# Editing a nanobody against a plasmid antidote protein

The target is a plasmid maintenance system antidote protein from the Terrabacteria group, possibly just one domain of it. The binding site is mostly helical and mixes acidic side chains with hydrophobic ones.

Target sequence: MSKAEYKELVAFHPGYYLKEIIEDMGITQDEFAKRLETSGKNLSDLLNGKSKLSNEIALKLSIMFGTSTDVWLNLQKLIMRKL

Starting nanobody: QVQLQESGGGLVQAGGSLRLSCAASGNIDFILTMGWYRQAPGKEREFVAGIRKYGRTDYADSVKGRFTISRDNAKNTVYLQMNSLKPEDTAVYYCAVEALVASAPGGAAVYWGQGTQVTVSS

Predicted structure:
């Protein structure tokens, strides 16, 4: 059975959190990419930790979810510290 | 800066019901998951139930069919309806919230409530 177990989740790449959100929304990654106005490849690279979250994508996420832009950019700062 | 307010615990006879509540407040950008863990004396803390922002739920096998988790996103509040309670459900129940918070180091954090006692007498 799948559990919401606690581990050091605060250290994950922004893509990890976005994958969780996309799964929860019940839409495909391609549909999410369309809503962000980005390519499926650009989104896939972000979700798999192969690219950084850009300021452009952070702004689009902030508008989509009604958040600050900074919260998305801050997710990748911790990874750079190799925790 | 982020606070959790738990309520709804208490003493109940076996077969009874309780409803737990947990409200999150503070400067929170996005709450991914809300839920409960529990810890009985002499045992490790264990997952009970969780609910994601858009409604996906998970339950421990031991509570499936008896407990129902729900969420009011407008109030940032999660509820656990506990029916058909058993003595083995006796534990301290802890609210847990996974959130994106701009002021948190690394943009994300998990927050815990102080715990509420649930006691089920036989």
């Amino acid at each position: 059975m799948s559990k919401a177990e606690y581990k050091e989740l605060v250290a994950f790449h922004p893509g990890y959190y976005l994958k969780e959100i996309i799964e929860d929304m019940g839409i495909t990654q391609d549909e999410f990419a369309k809503r962000l106005e980005t390519s499926g490849k650009n989104l896939s690279d972000l979700l798999n930790g192969k690219s950084k979250l850009s300021n452009e994508i952070a702004l689009k996420l902030s508008i989509m979810f009604g958040t600050s832009t900074d919260v998305w950019l801050n997710l990748q700062k911790l990874i750079m510290r190799k925790l | 800066q982020v606070q959790l307010q738990e309520s709804g615990g208490g003493l109940v006879q076996a077969g009874g019901s309780l409803r737990l509540s947990c409200a999150a407040s503070g400067n929170i950008d996005f709450i991914l998951t809300m839920g409960w863990y529990r810890q009985a004396p002499g045992k490790e803390r264990e997952f009970v139930a969780g609910i994601r922002k858009y409604g996906r739920t998970d339950y421990a096998d031991s509570v499936k069919g008896r407990f129902t988790i729900s969420r009011d996103n407008a109030k940032n509040t999660v509820y656990l309806q506990m029916n058909s309670l058993k003595p083995e459900d006796t534990a301290v129940y802890y609210c847990a919230v996974e959130a994106l918070v701009a002021s948190a180091p690394g943009g994300a954090a998990v927050y815990w409530g102080q715990g509420t006692q649930v006691t089920v007498s036989s």

Numbering is sequential along each chain and follows no antibody scheme. All structures and binding effects here are computed, and none has been measured.

Initially, the binder's CDR1 lies against target Tyr17, Ile21 and the stretch from Phe65 to Val71. CDR2 gathers around target Asp24, while CDR3 meets Tyr17 and the helix carrying Trp72 and Asn74. Each step edits the parent, meaning the best design so far, and is compared with it.

## Step 1: A108P

A108P in CDR3 comes out behind in the prediction. Proline rests on target Tyr17 as alanine does, but the pose shifts: binder Leu100 leaves Tyr17 and binder Ala102 leaves target Val71. Proline restricts the backbone, which may unsettle this loop. Ala108 stays.

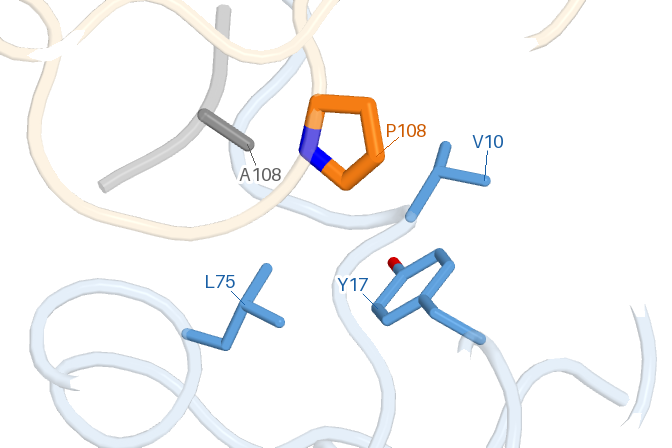
A108P near target Val10, Tyr17 and Leu75, with the old side chain gray, the new one orange and target residues blue. Only one of the repeated predictions is pictured each time, with dashes for its possible hydrogen bonds; only those that persist from model to model count as bonds in the text.

## Step 2: Y59E

Y59E in CDR2 is predicted to be harmless but no help. Neither residue makes lasting contact with the target, which probably explains the tie. The parent keeps Tyr59.

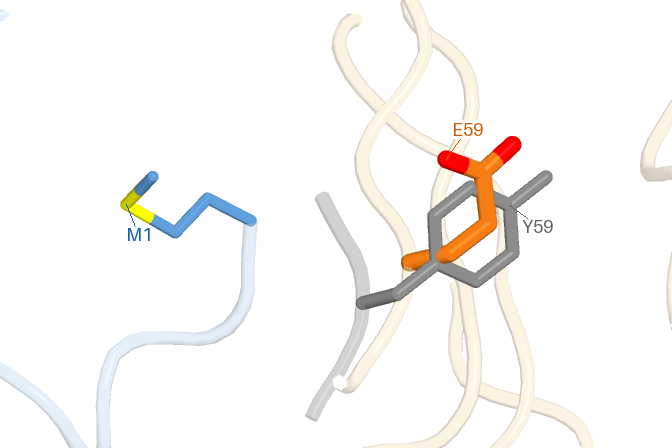
Y59E with target Met1.

## Step 3: D29E, E98R and A108P

Together, D29E in CDR1 and E98R and A108P in CDR3 give a predicted gain and make the new parent. Glu29 preserves aspartate's packing on target Thr67 and Val71 and its hydrogen bonds to Ser68. Where Glu98 only grazes target Tyr17, Arg98 forms a salt bridge with target Glu20. Pro108 still rests on Tyr17.

The pose moves and the two contacts lost in step 1 go again, but binder Leu100 picks up target Val71, and binder Gly106 makes a backbone-to-backbone hydrogen bond with target Asn74. The charge reversal is a plausible driver, though this step cannot divide the credit.

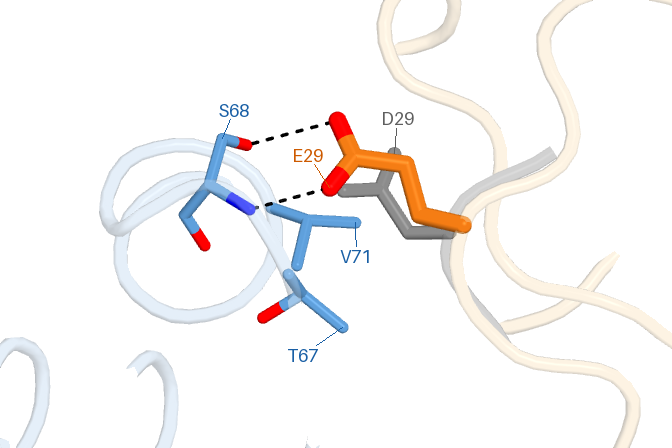
D29E beside target Thr67, Ser68 and Val71.

## Step 4: R98M

R98M is a large predicted loss, so Arg98 stays. Methionine is long but uncharged and cannot form the salt bridge with target Glu20. The variant has no reliable pose from which to read new contacts.

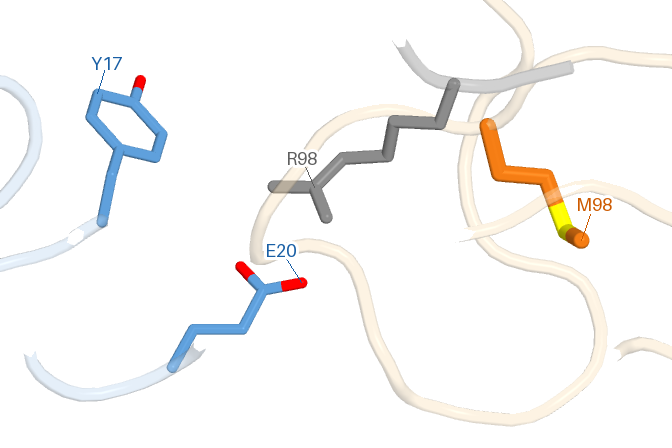
R98M laid onto the parent's pose, with target Tyr17 and Glu20.

## Step 5: G106I

With G106I in CDR3, the nanobody is predicted to bind more weakly. Isoleucine reaches target Leu78, but the pose shifts and the backbone bond to target Asn74 disappears. The hydrophobic contact seems a poor trade, and the edit is dropped.

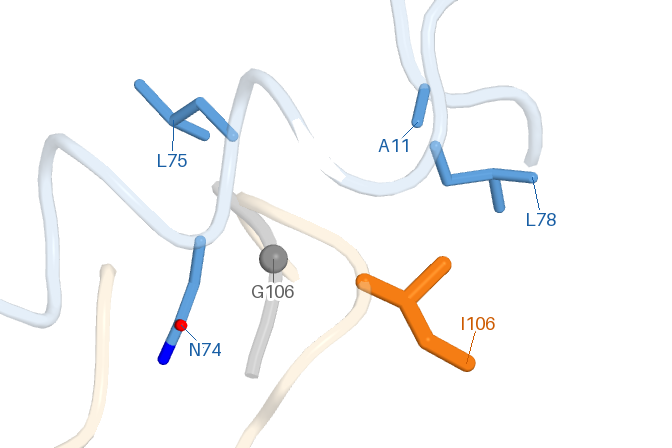
G106I among target Ala11, Asn74, Leu75 and Leu78.

## Step 6: G106S

G106S is inferior by the score and is also set aside. Serine loses the bond to target Asn74 and finds no stable replacement. Since even a small side chain does this, the bond may need glycine's backbone freedom or the close approach it allows.

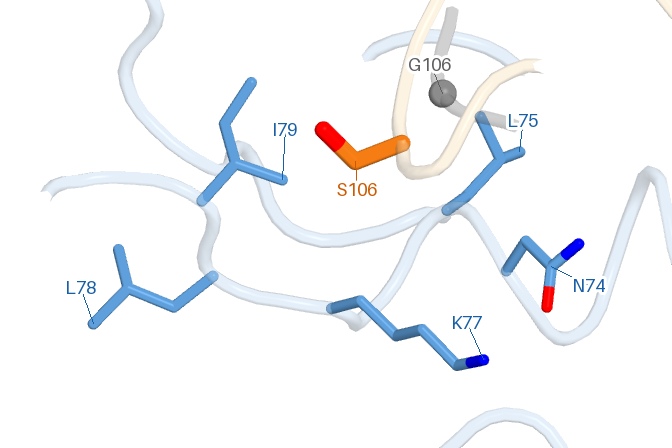
G106S near target Asn74, Leu75 and Leu78.

## Step 7: F30L

F30L in CDR1 is predicted to be harmful. Phenylalanine sits against target Ile21, Phe65 and Thr67, whereas leucine meets only Trp72, suggesting that it covers this largely hydrophobic patch less well. New contacts from binder Thr33 and Tyr37 to target Met1 do not compensate. Phe30 stays.

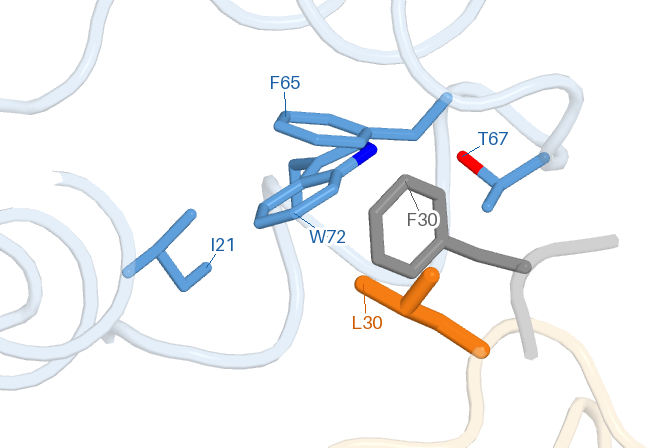
F30L with target Ile21, Phe65, Thr67 and Trp72.

## Step 8: K53R

K53R in CDR2 comes out ahead in the prediction and is carried forward. Lysine and arginine both hydrogen-bond to target Asp24 through their backbone, so the contacts do not explain the gain.

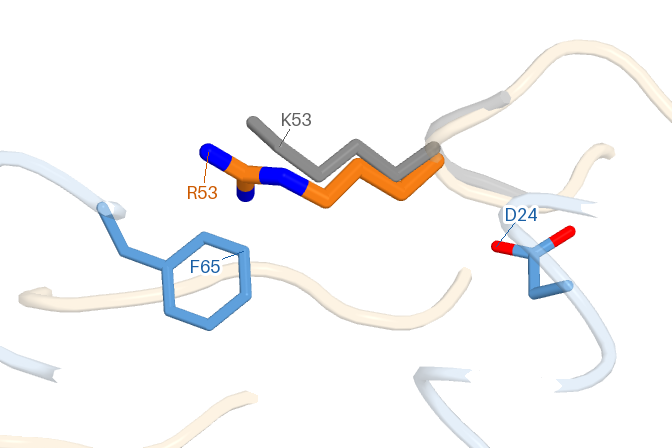
K53R near target Asp24 and Phe65.

## Step 9: R53Q

R53Q gives a predicted loss, leaving Arg53 in place. The backbone bond to target Asp24 survives, but the pose shifts and binder Phe30 loses a contact with target Trp72 that the parent now has. Positive charge may help beside this acidic helix, although charge alone cannot explain arginine's edge over lysine.

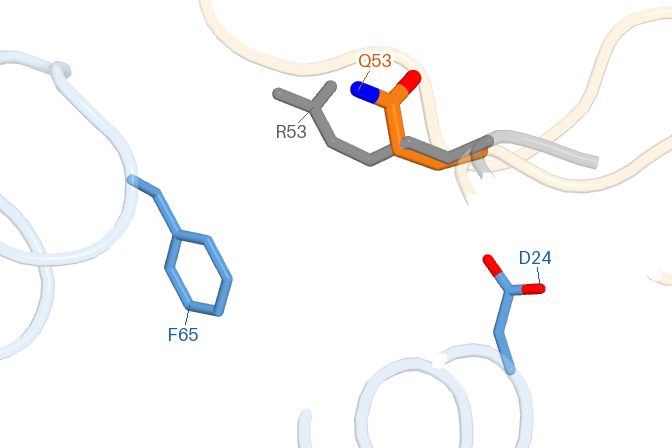
R53Q near target Asp24 and Phe65.

## Step 10: L32F

L32F in CDR1 is predicted to bind more tightly and becomes the parent. Leucine by now only brushes target Glu20 and Ile21, while phenylalanine packs against both. The larger ring probably fills the gap over Ile21 and the aliphatic part of Glu20.

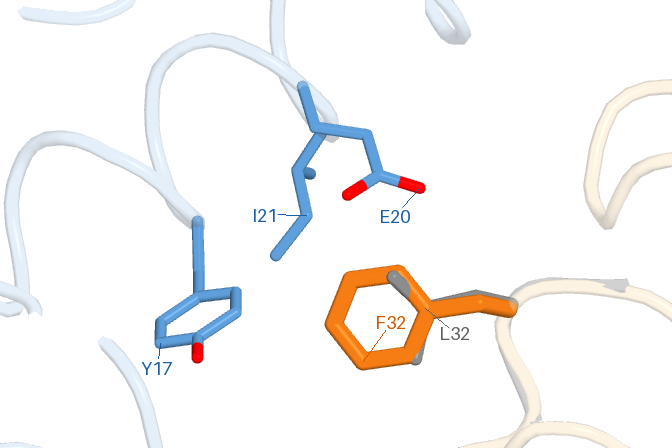
L32F with target Tyr17, Glu20 and Ile21.

## Step 11: R98L

R98L falls far behind in the prediction and is discarded. Leucine gives up the salt bridge and holds no contact of its own. The pose changes, and binder Phe32 comes off target Glu20 too, suggesting that Arg98 helps position other contacts.

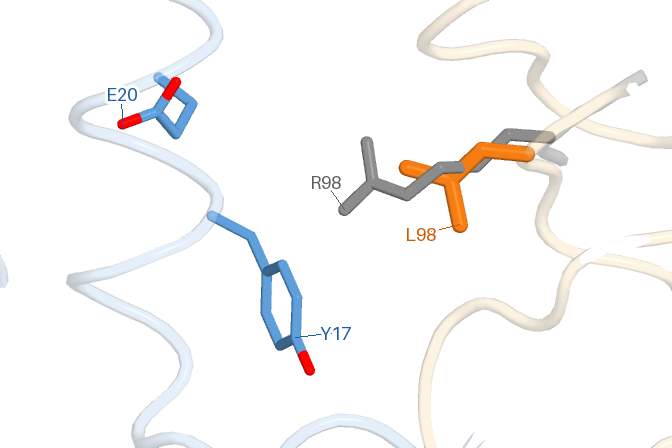
R98L near target Tyr17 and Glu20.

## Step 12: F30Y, R53I and G106A

Combining F30Y, R53I and G106A, one in each CDR, is predicted to be very harmful. Tyr30 retains target Ile21 and Phe65 but loses Thr67 and Trp72. Ile53 and its unedited neighbor Tyr54 both lose their backbone bonds to target Asp24. Ala106 loses target Asn74 and merely skims Leu78.

Binder Arg52 gains salt bridges with target Glu20 and Asp24, without rescuing the design. No single edit can be blamed, and none is kept.

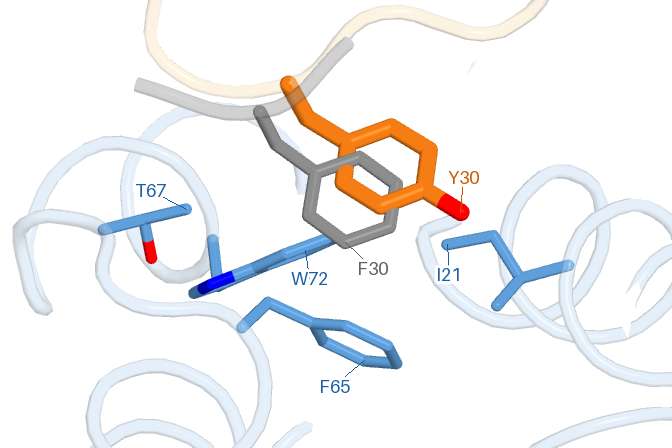
F30Y with target Ile21, Phe65, Thr67 and Trp72.

## Step 13: R98E

R98E, restoring the starting residue, is far inferior by the score. The salt bridge goes, Glu98 finds no lasting partner, and binder Phe32 leaves target Glu20 as the pose shifts. Like charges may repel, but neutral residues also fare badly here, so the missing positive charge is the likelier common cause. Arg98 stays.

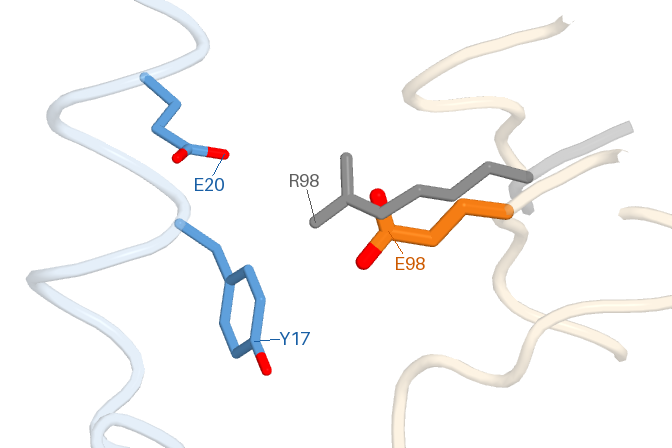
R98E near target Tyr17 and Glu20.

## Step 14: F32M

F32M comes out behind in the prediction, so Phe32 is retained. Methionine reaches the same target residues, Glu20 and Ile21, leaving no lost contact to explain the result. A flat, rigid ring may fit better than a flexible chain.

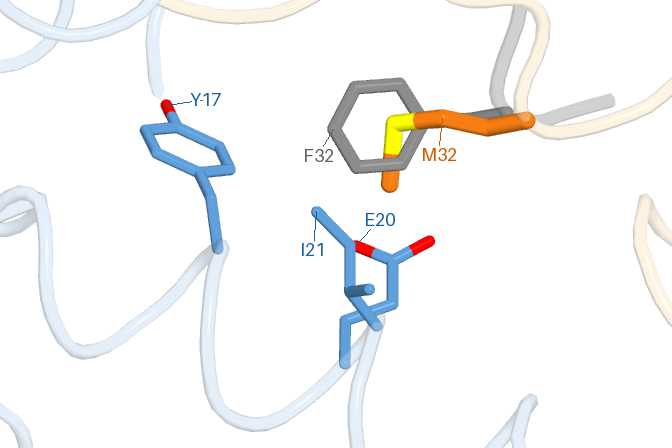
F32M with target Tyr17, Glu20 and Ile21.

## Step 15: E29D, R98E and G106D

E29D, R98E and G106D together bring a large predicted loss and are dropped. Asp29 keeps the hydrogen bonds to target Ser68, with less packing on it. Glu98 exchanges the salt bridge for a glancing touch on target Tyr17, and binder Phe32 again loses Glu20.

Asp106 swaps the bond to target Asn74 for a salt bridge with target Arg81, and binder Pro108 gains target Leu75. R98E alone is very costly in step 13, so it could account for much of this.

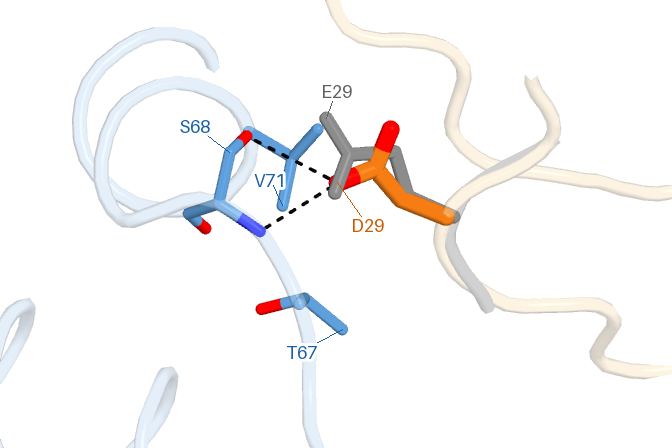
E29D beside target Thr67, Ser68 and Val71.

## Step 16: G107I

G107I in CDR3 comes out level in the prediction. Glycine has only faint contact with target Tyr17 and Leu75, while isoleucine nestles against Leu9, Ala11 and Leu78 in a shifted pose. The extra packing brings no net benefit, and the parent keeps Gly107.

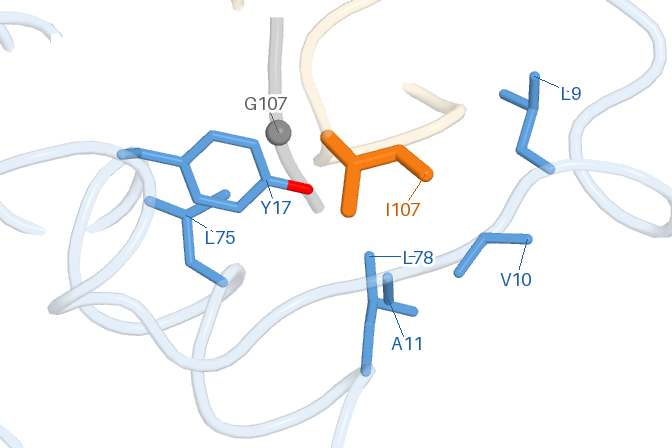
G107I among target Leu9, Ala11, Tyr17, Leu75 and Leu78.

## Step 17: F30L

F30L, tried on the current parent, is predicted to bind much more weakly. Of phenylalanine's target partners Ile21, Phe65, Thr67 and Trp72, leucine keeps only Trp72. The pose also moves, taking binder Phe32 off target Glu20 and binder Leu100 off Trp72, which may be why the loss exceeds that in step 7. Phe30 stays.

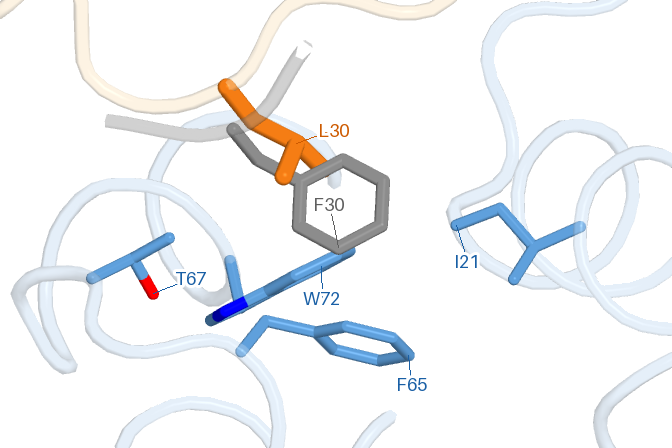
F30L with target Ile21, Phe65, Thr67 and Trp72.

## The best design

The step 10 design is the best overall, carrying D29E, L32F, K53R, E98R and A108P. It is far ahead of the start in the prediction, with a confidently modelled interface.

Final sequence: QVQLQESGGGLVQAGGSLRLSCAASGNIEFIFTMGWYRQAPGKEREFVAGIRRYGRTDYADSVKGRFTISRDNAKNTVYLQMNSLKPEDTAVYYCAVRALVASAPGGPAVYWGQGTQVTVSS

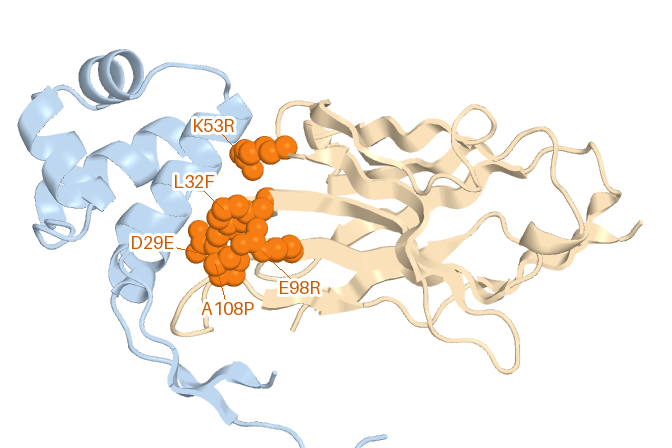
The final complex, with the target pale blue, the binder pale orange and side chains that differ from the start as orange spheres.

## What this target wants

The predictions favor arginine at binder position 98, paired with target Glu20. They also favor phenylalanines at 30, over target Ile21, Phe65, Thr67 and Trp72, and at 32, over Glu20 and Ile21. Glycine is preferred at 106, bonding to the backbone of target Asn74. Arginine does best among the residues tried at 53, where it joins binder Arg52 and Tyr54 around target Asp24.

Binder Glu29 holds target Ser68, Leu100 rests on target Trp72 and Leu75, and Pro108 on target Tyr17. The evidence for these is thinner: Leu100 is never edited, Glu29 is never tested alone, and Pro108 alone is a predicted loss on the starting design.

The predictions argue against neutral or acidic residues at 98, leucine at 30, leucine or methionine at 32, glutamine at 53, and a side chain at 106. New contacts near target Leu78 or Arg81 bring no predicted gain in the variants tried, so the existing ones deserve priority.